# A nanobody against an allophanate hydrolase C-terminal domain-containing protein

The target, a protein from Actinomycetes or possibly one domain of it, had this sequence: MSDDVVLMFVNGQAMRGGSLNDALAGARYLGAVRTAPRYRFFSFGDVFPGLARVAEGGWPVPGEIYEVSYTDLRENLLPREPAELELSVIELEDGRGSLSMVCRRPPVPGDPVREITAPGGWREHRSATADHL

The starting binder was a nanobody (VHH) of 118 residues: QVKLEESGGGLVQAGGSLRLSCAASGRYFRYRSMGWFRQTPGKERELVAAIKAYGGSTHYADSVKGRFTISRDNAKSTVYLQMNSLKPEDTAVYYCAAENPGGKLAYWGPGTQVTVSS

This is the structural model for those sequences.
Amino acid sequence: MSDDVVLMFVNGQAMRGGSLNDALAGARYLGAVRTAPRYRFFSFGDVFPGLARVAEGGWPVPGEIYEVSYTDLRENLLPREPAELELSVIELEDGRGSLSMVCRRPPVPGDPVREITAPGGWREHRSATADHL
Amino acid sequence: QVKLEESGGGLVQAGGSLRLSCAASGRYFRYRSMGWFRQTPGKERELVAAIKAYGGSTHYADSVKGRFTISRDNAKSTVYLQMNSLKPEDTAVYYCAAENPGGKLAYWGPGTQVTVSS
């Protein structure tokens, strides 16, 4: 039997053009999608972002969806993901479930994180932040 | 914001070796791509070596491939450039660079001079 594949949503540096995207070189890109409006989105030092599930004030955060084997997850993606994030199951805007990295814990006062409010998600946030160099 | 500071430059004879260090300030160093550039008078700054974040791949300019090695120590928030078999044409100011929010190596240190003489 071949290694099974799962749906993986990414919306940070693992997206196409991001510094971690090569971890998905063996994965099948399925396109751009958005989360269900149940998440808020946070920047960790403007180096990587993370989703946090919320009861209120969530919005449909943009990202990309891939078919990823369990082998690729174990060997190529998860060992390289930030320790501040954890693997979880999220809800997509179209009702599908997907694996994704989410904040290991909700951000608290004093954390060096900022909320991302840009409607284009991480790509837009990166572009807007880069303009202030 | 990241602050970068290079060290380890100096005068060395052709055929010799030097190891450059770049200390980075700020959080989340291990998740930033890093690189080394160099500039000689009258020329544009050129990429020498890059190392991707997340334990990713390295890249080298053809002129240094096989002689130079980029590495990083995430615990010390430091990137290194090991320069072996140095040639006079390697004489330059070497700059450390870090990935900015736009995904480009565009945060810079002040640079360190490397001079290779016979």

Residues are numbered sequentially along each chain, without an antibody numbering scheme. All structures and binding effects here are computational estimates that only experiments could confirm.

The site combined the target's strand residues F44, V47 and F48 with nearby loops and helices. In the binder's CDR1 loop, Y28 lay against this strand patch, Y31 against the target's F48 and P82, R27 against its P112 and R32 against its V47. From CDR2, Y54 reached the target's Q13, L20, R80 and P82. In CDR3, E99 and P101 engaged the target's R126, while Y107 rested on its L133.

Each trial edited the best design so far, called the template, and was compared with it.

## The three loops across the site

Trial 1 combined A53G, Y54F and G102F, and the modelled interaction got stronger. Without its hydroxyl, the ring at binder position 54 still met the target's Q13, L20 and P82 and kept a backbone hydrogen bond to R80, though it stopped packing against that arginine. G53 grazed only the target's S19, where alanine had also brushed R80, and F102 made just light contact with the target's R126 and T129. The pose shifted, separating the binder's P101 from T129 and its Y107 from L133. No single edit could be credited, and all three entered the template.

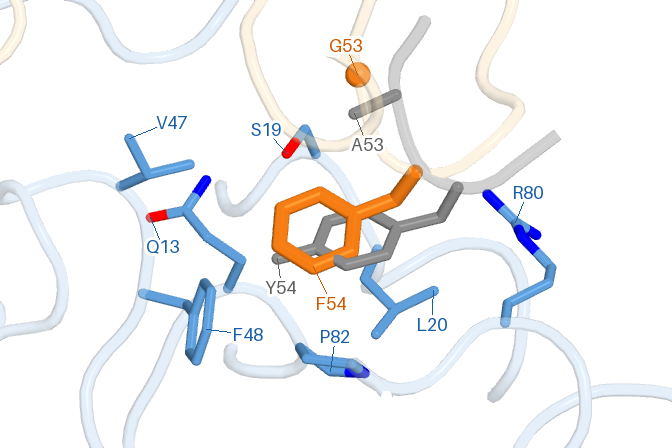
Y54F and A53G near the target's Q13, S19, L20, R80 and P82, with old side chains in gray, new ones in orange and target residues in blue. Dashes in these pictures mark polar contacts in a single prediction; only those that persist from model to model count as bonds in the text.

Trial 2, Y28Q in CDR1, came out far behind in the prediction. The tyrosine had spread across the target's F44, G45, V47, F48 and E84, whereas the glutamine variant could not be placed reliably. A flexible, polar amide was probably a poor substitute for a broad ring on this largely hydrophobic surface. The template kept Y28.

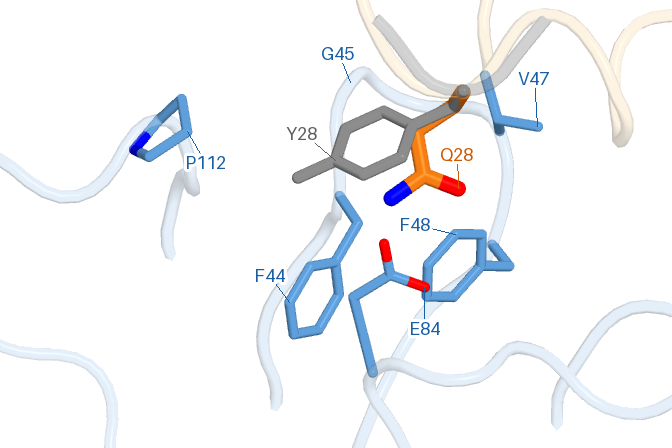
Y28Q, overlaid on the template's pose, beside the target's F44, G45, V47, F48 and E84.

Trial 3 introduced G53T, P101I and G103T, a set predicted to be strongly deleterious. In the template, the binder's P101 had rested on the target's D46, while G53 and G103 only skimmed S19 and R126, respectively. The variant had no dependable binding arrangement. Replacing two glycines and a proline with branched residues could have reshaped either loop, but the responsible edit was unclear, and none was kept.

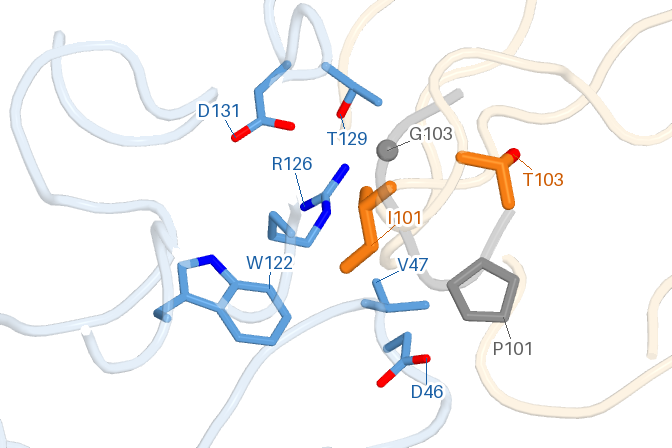
P101I and G103T, overlaid on the template's pose, near the target's D46, R126 and T129.

In trial 4, F54D made the modelled interaction much weaker. The binder's phenylalanine had fitted against the target's Q13, L20 and P82, and with aspartate no convincing complex emerged. A short, charged side chain probably covered leucine and proline poorly and was costly to withdraw from water, even with the target's positive R80 nearby. F54 stayed.

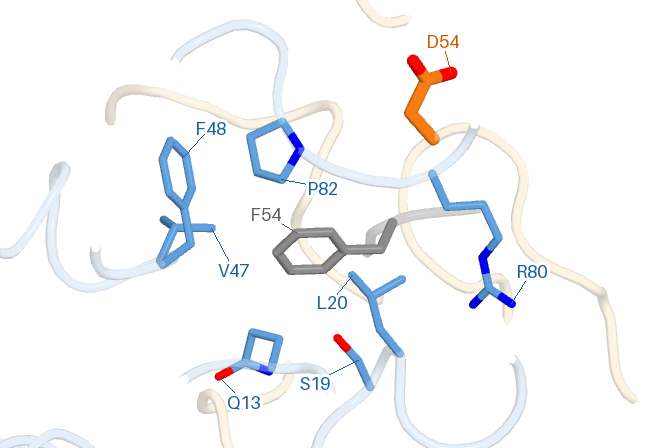
F54D among the target's Q13, L20, R80 and P82.

Trial 5 brought together Y28K, A50P and L105Y and fell far behind in the prediction. Beforehand, the binder's Y28 had covered the strand patch, L105 had leaned on the target's L133, and A50 had made no consistent contact. Afterwards, the binder's position was uncertain. Losing the ring at 28 was a plausible cause given trial 2, but the proline could also have distorted the backbone, or the new tyrosine crowded its neighbours. The template was unchanged.

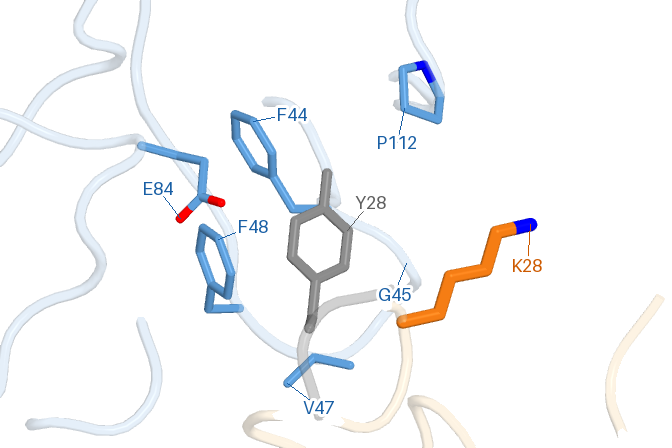
Y28K, overlaid on the template's pose, with the target's F44, V47, F48 and E84.

Trial 6 made the single edit G53V, which was predicted to be highly deleterious and was dropped. Glycine had only brushed the target's S19, yet valine left the binder without a trustworthy pose. The branched side chain may have lacked room or disturbed the loop carrying F54. A residue can matter greatly while making almost no contact itself.

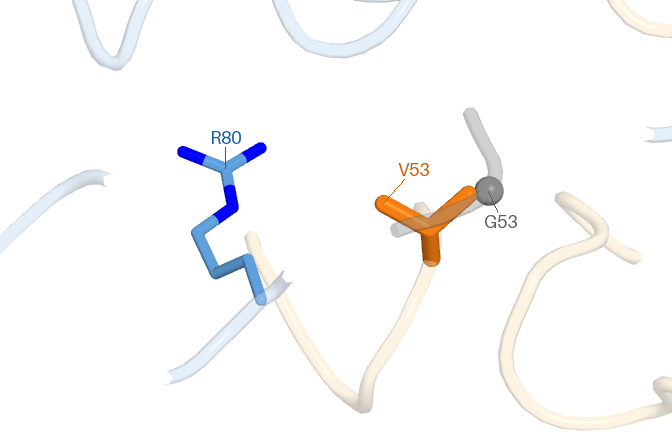
G53V beside the target's R80.

With P101H in trial 7, the modelled interaction got weaker. Histidine lay against the target's D46 just as proline had, so the contacts did not explain the difference. Proline restricts backbone motion and may have helped hold CDR3 in shape. It remained in the template.

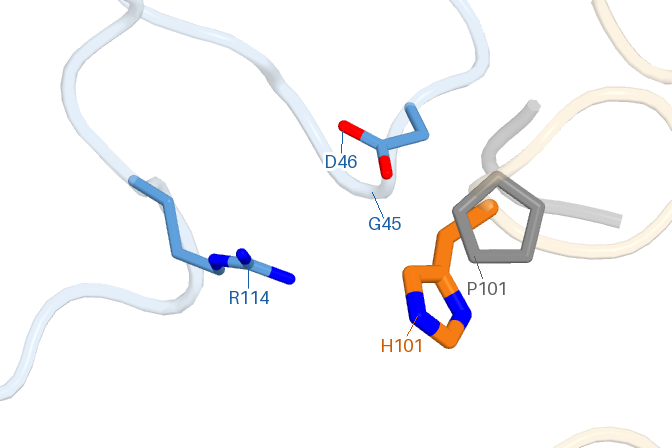
P101H near the target's G45, D46 and R114.

Trial 8, Y28A, came out far behind in the prediction and was discarded. A methyl group could hardly span the surface that tyrosine had covered around the target's F44, V47 and F48, and no reliable pose was found. Since nonpolar alanine also fared badly, the problem in trial 2 was probably more than polarity: the patch seemed to need the area of a ring.

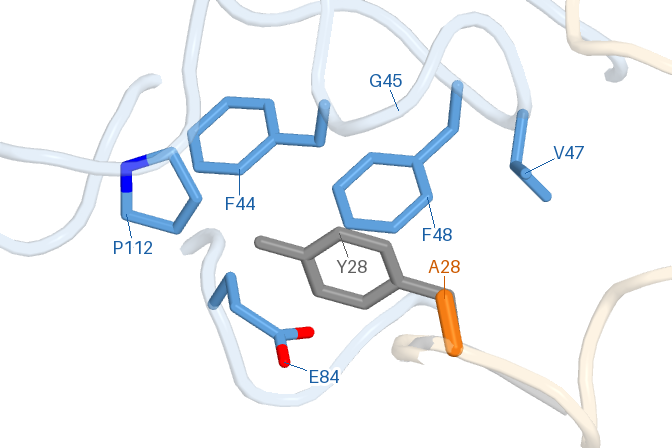
Y28A, overlaid on the template's pose, facing the target's F44, V47, F48 and E84.

## The S19 loop and the R126 helix

Trial 9 made S33D in CDR1, an edit predicted to be beneficial. Serine had only grazed the target's S19, but aspartate formed a hydrogen bond with it, plausibly because the carboxylate reached further and is a good acceptor. The binder's F102 also settled against the target's Q13 and G17. Aspartate thus suited a position with a polar partner, unlike the more hydrophobic surroundings of position 54. D33 joined the template.

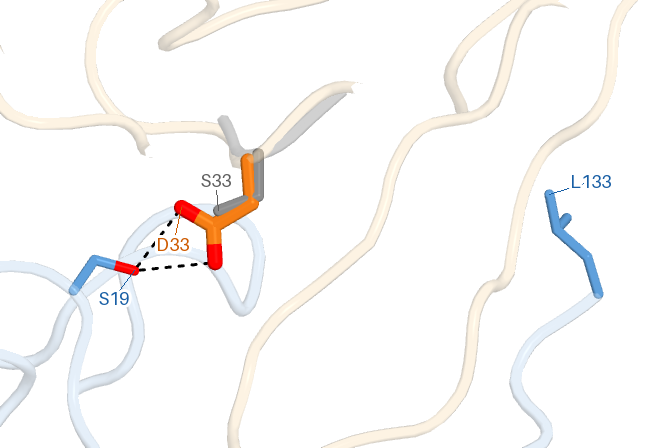
S33D with the target's S19 and L133.

In trial 10, A106G strengthened the modelled interaction. Alanine had lightly touched the target's L133, and glycine made no lasting contact, but the rest of CDR3 changed partners. The binder's E99 gained a salt bridge to the target's R126, and N100 and P101 gained backbone hydrogen bonds to the same arginine. Meanwhile, F102 left the target's Q13, G17 and G18. Glycine's backbone freedom may have let the loop settle around R126, and the edit was carried forward.

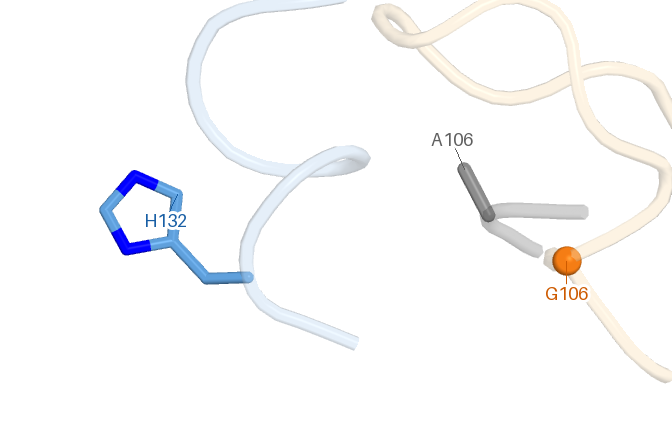
A106G near the target's H132.

Trial 11, F102G, restored the starting residue and came out ahead in the prediction. The phenylalanine had by then been merely skimming the target's R126. Glycine skimmed R126 and A130, and the neighbouring P101 regained its contact with the target's T129. Removing a bulky, little-used ring probably let CDR3 sit closer to the helix, so the template took G102. An edit accepted within a group, as G102F had been, need not be useful in a later design.

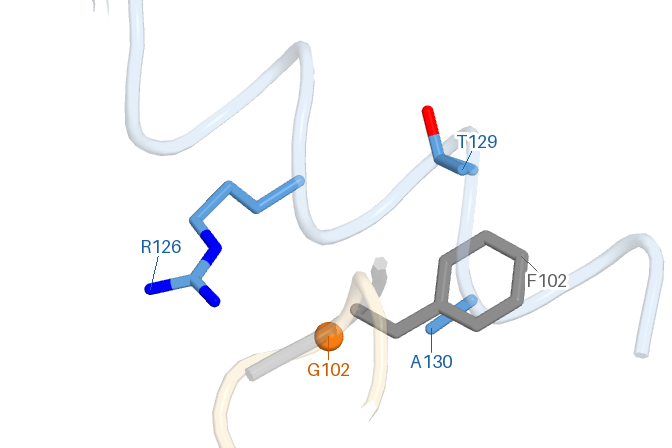
F102G alongside the target's R126, T129 and A130.

## The surface around P82

Trial 12 made F54Q, and the modelled interaction became much weaker. Glutamine preserved the backbone hydrogen bond to the target's R80 but gave up the ring's packing against Q13, S19, L20 and P82. The binder's D33 and K52 both lost hold of S19 too. A new salt bridge from K52 to the target's D22, and contact between Y107 and the target's L133, did not compensate. As with aspartate, the missing ring was the likely cause, and F54 was retained.

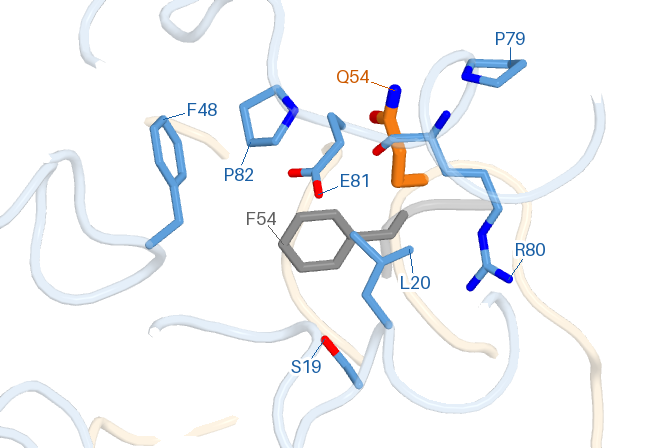
F54Q near the target's S19, L20, R80 and P82.

Y31F, in trial 13, was predicted to be roughly neutral. Phenylalanine still lay against the target's F48 and P82 and added contact with E81, but lost tyrosine's hydrogen bond to the backbone of A83. Either that bond contributed little or the extra packing offset it. The template kept Y31.

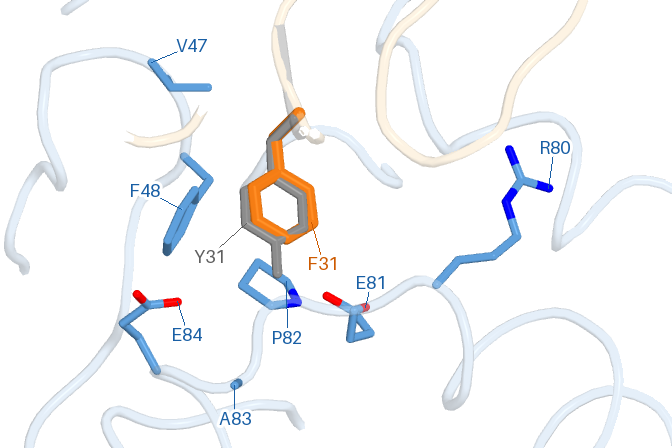
Y31F with the target's F48, E81, P82 and A83.

In trial 14, G53Y landed far behind in the prediction. Where glycine had brushed the target's S19, tyrosine formed a hydrogen bond to the backbone of R80, and the pose moved. The binder's F54 left the target's Q13 and gained contact with P79 and R80, while R32 bonded to the backbone of the target's G45. D33 and K52 again parted from S19. As with valine, bulk at 53 seemed hard to accommodate, and the new bonds did not make up for the displacement. G53 stayed.

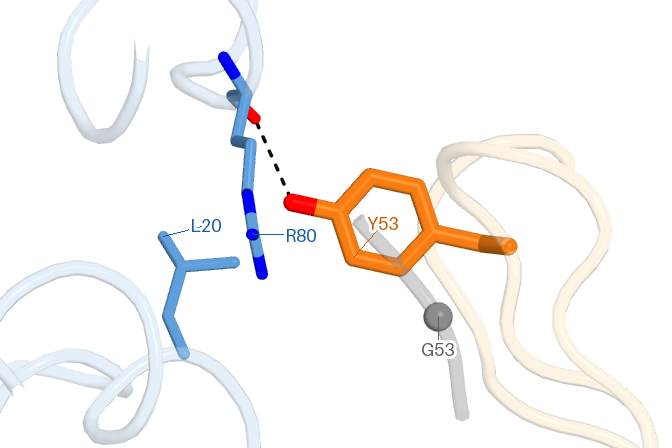
G53Y near the target's L20 and R80.

Trial 15, F54Y, was predicted to be deleterious, though less severely than aspartate or glutamine. Both rings met the target's Q13, S19, L20 and P82, with the same backbone hydrogen bond to R80, but the binder's K52 lost its contact with S19. The hydroxyl gained no hydrogen bond to the target and may have been awkward to bury. Phenylalanine was kept.

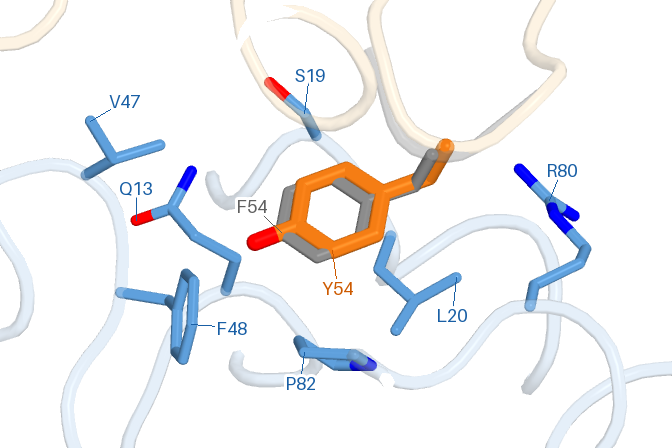
F54Y among the target's Q13, S19, L20, R80 and P82.

## The whole interface

The best design was the template from trial 11, carrying S33D, A53G, Y54F and A106G. It came out far ahead of the starting nanobody in the prediction, with a confidently modelled interface.

Its sequence was: QVKLEESGGGLVQAGGSLRLSCAASGRYFRYRDMGWFRQTPGKERELVAAIKGFGGSTHYADSVKGRFTISRDNAKSTVYLQMNSLKPEDTAVYYCAAENPGGKLGYWGPGTQVTVSS

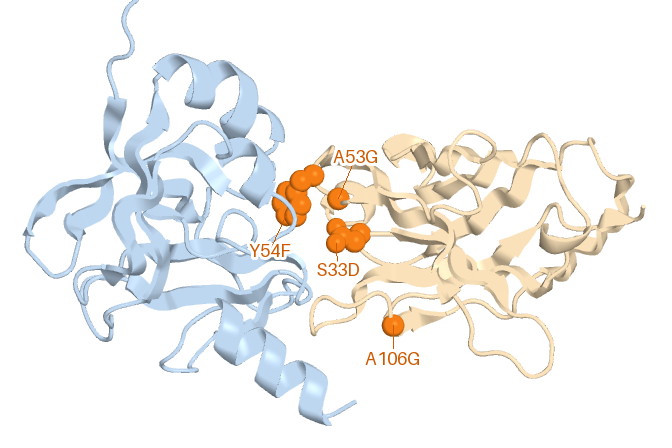
The final complex, with the target in pale blue, the binder in pale orange and side chains that differ from the start as orange spheres.

For this target, the predictions favored aromatic rings on the hydrophobic surfaces: Y28 over the target's F44, V47 and F48, and F54 against its L20 and P82. Position 31 accepted either tyrosine or phenylalanine beside the target's F48. They also favored D33 as a hydrogen-bond partner for the target's S19, and a CDR3 in which E99, N100 and P101 engaged R126, with proline preferred to histidine at 101. Glycine was favored at binder positions 53, 102 and 106, probably for the room and flexibility it allowed.

The changes to avoid, by these predictions, were small or polar replacements for the rings at 28 and 54, a hydroxyl on the ring at 54, and bulk at 53 or 102. New polar bonds did not rescue designs that disturbed the packing of F54 and the contacts with the target's S19.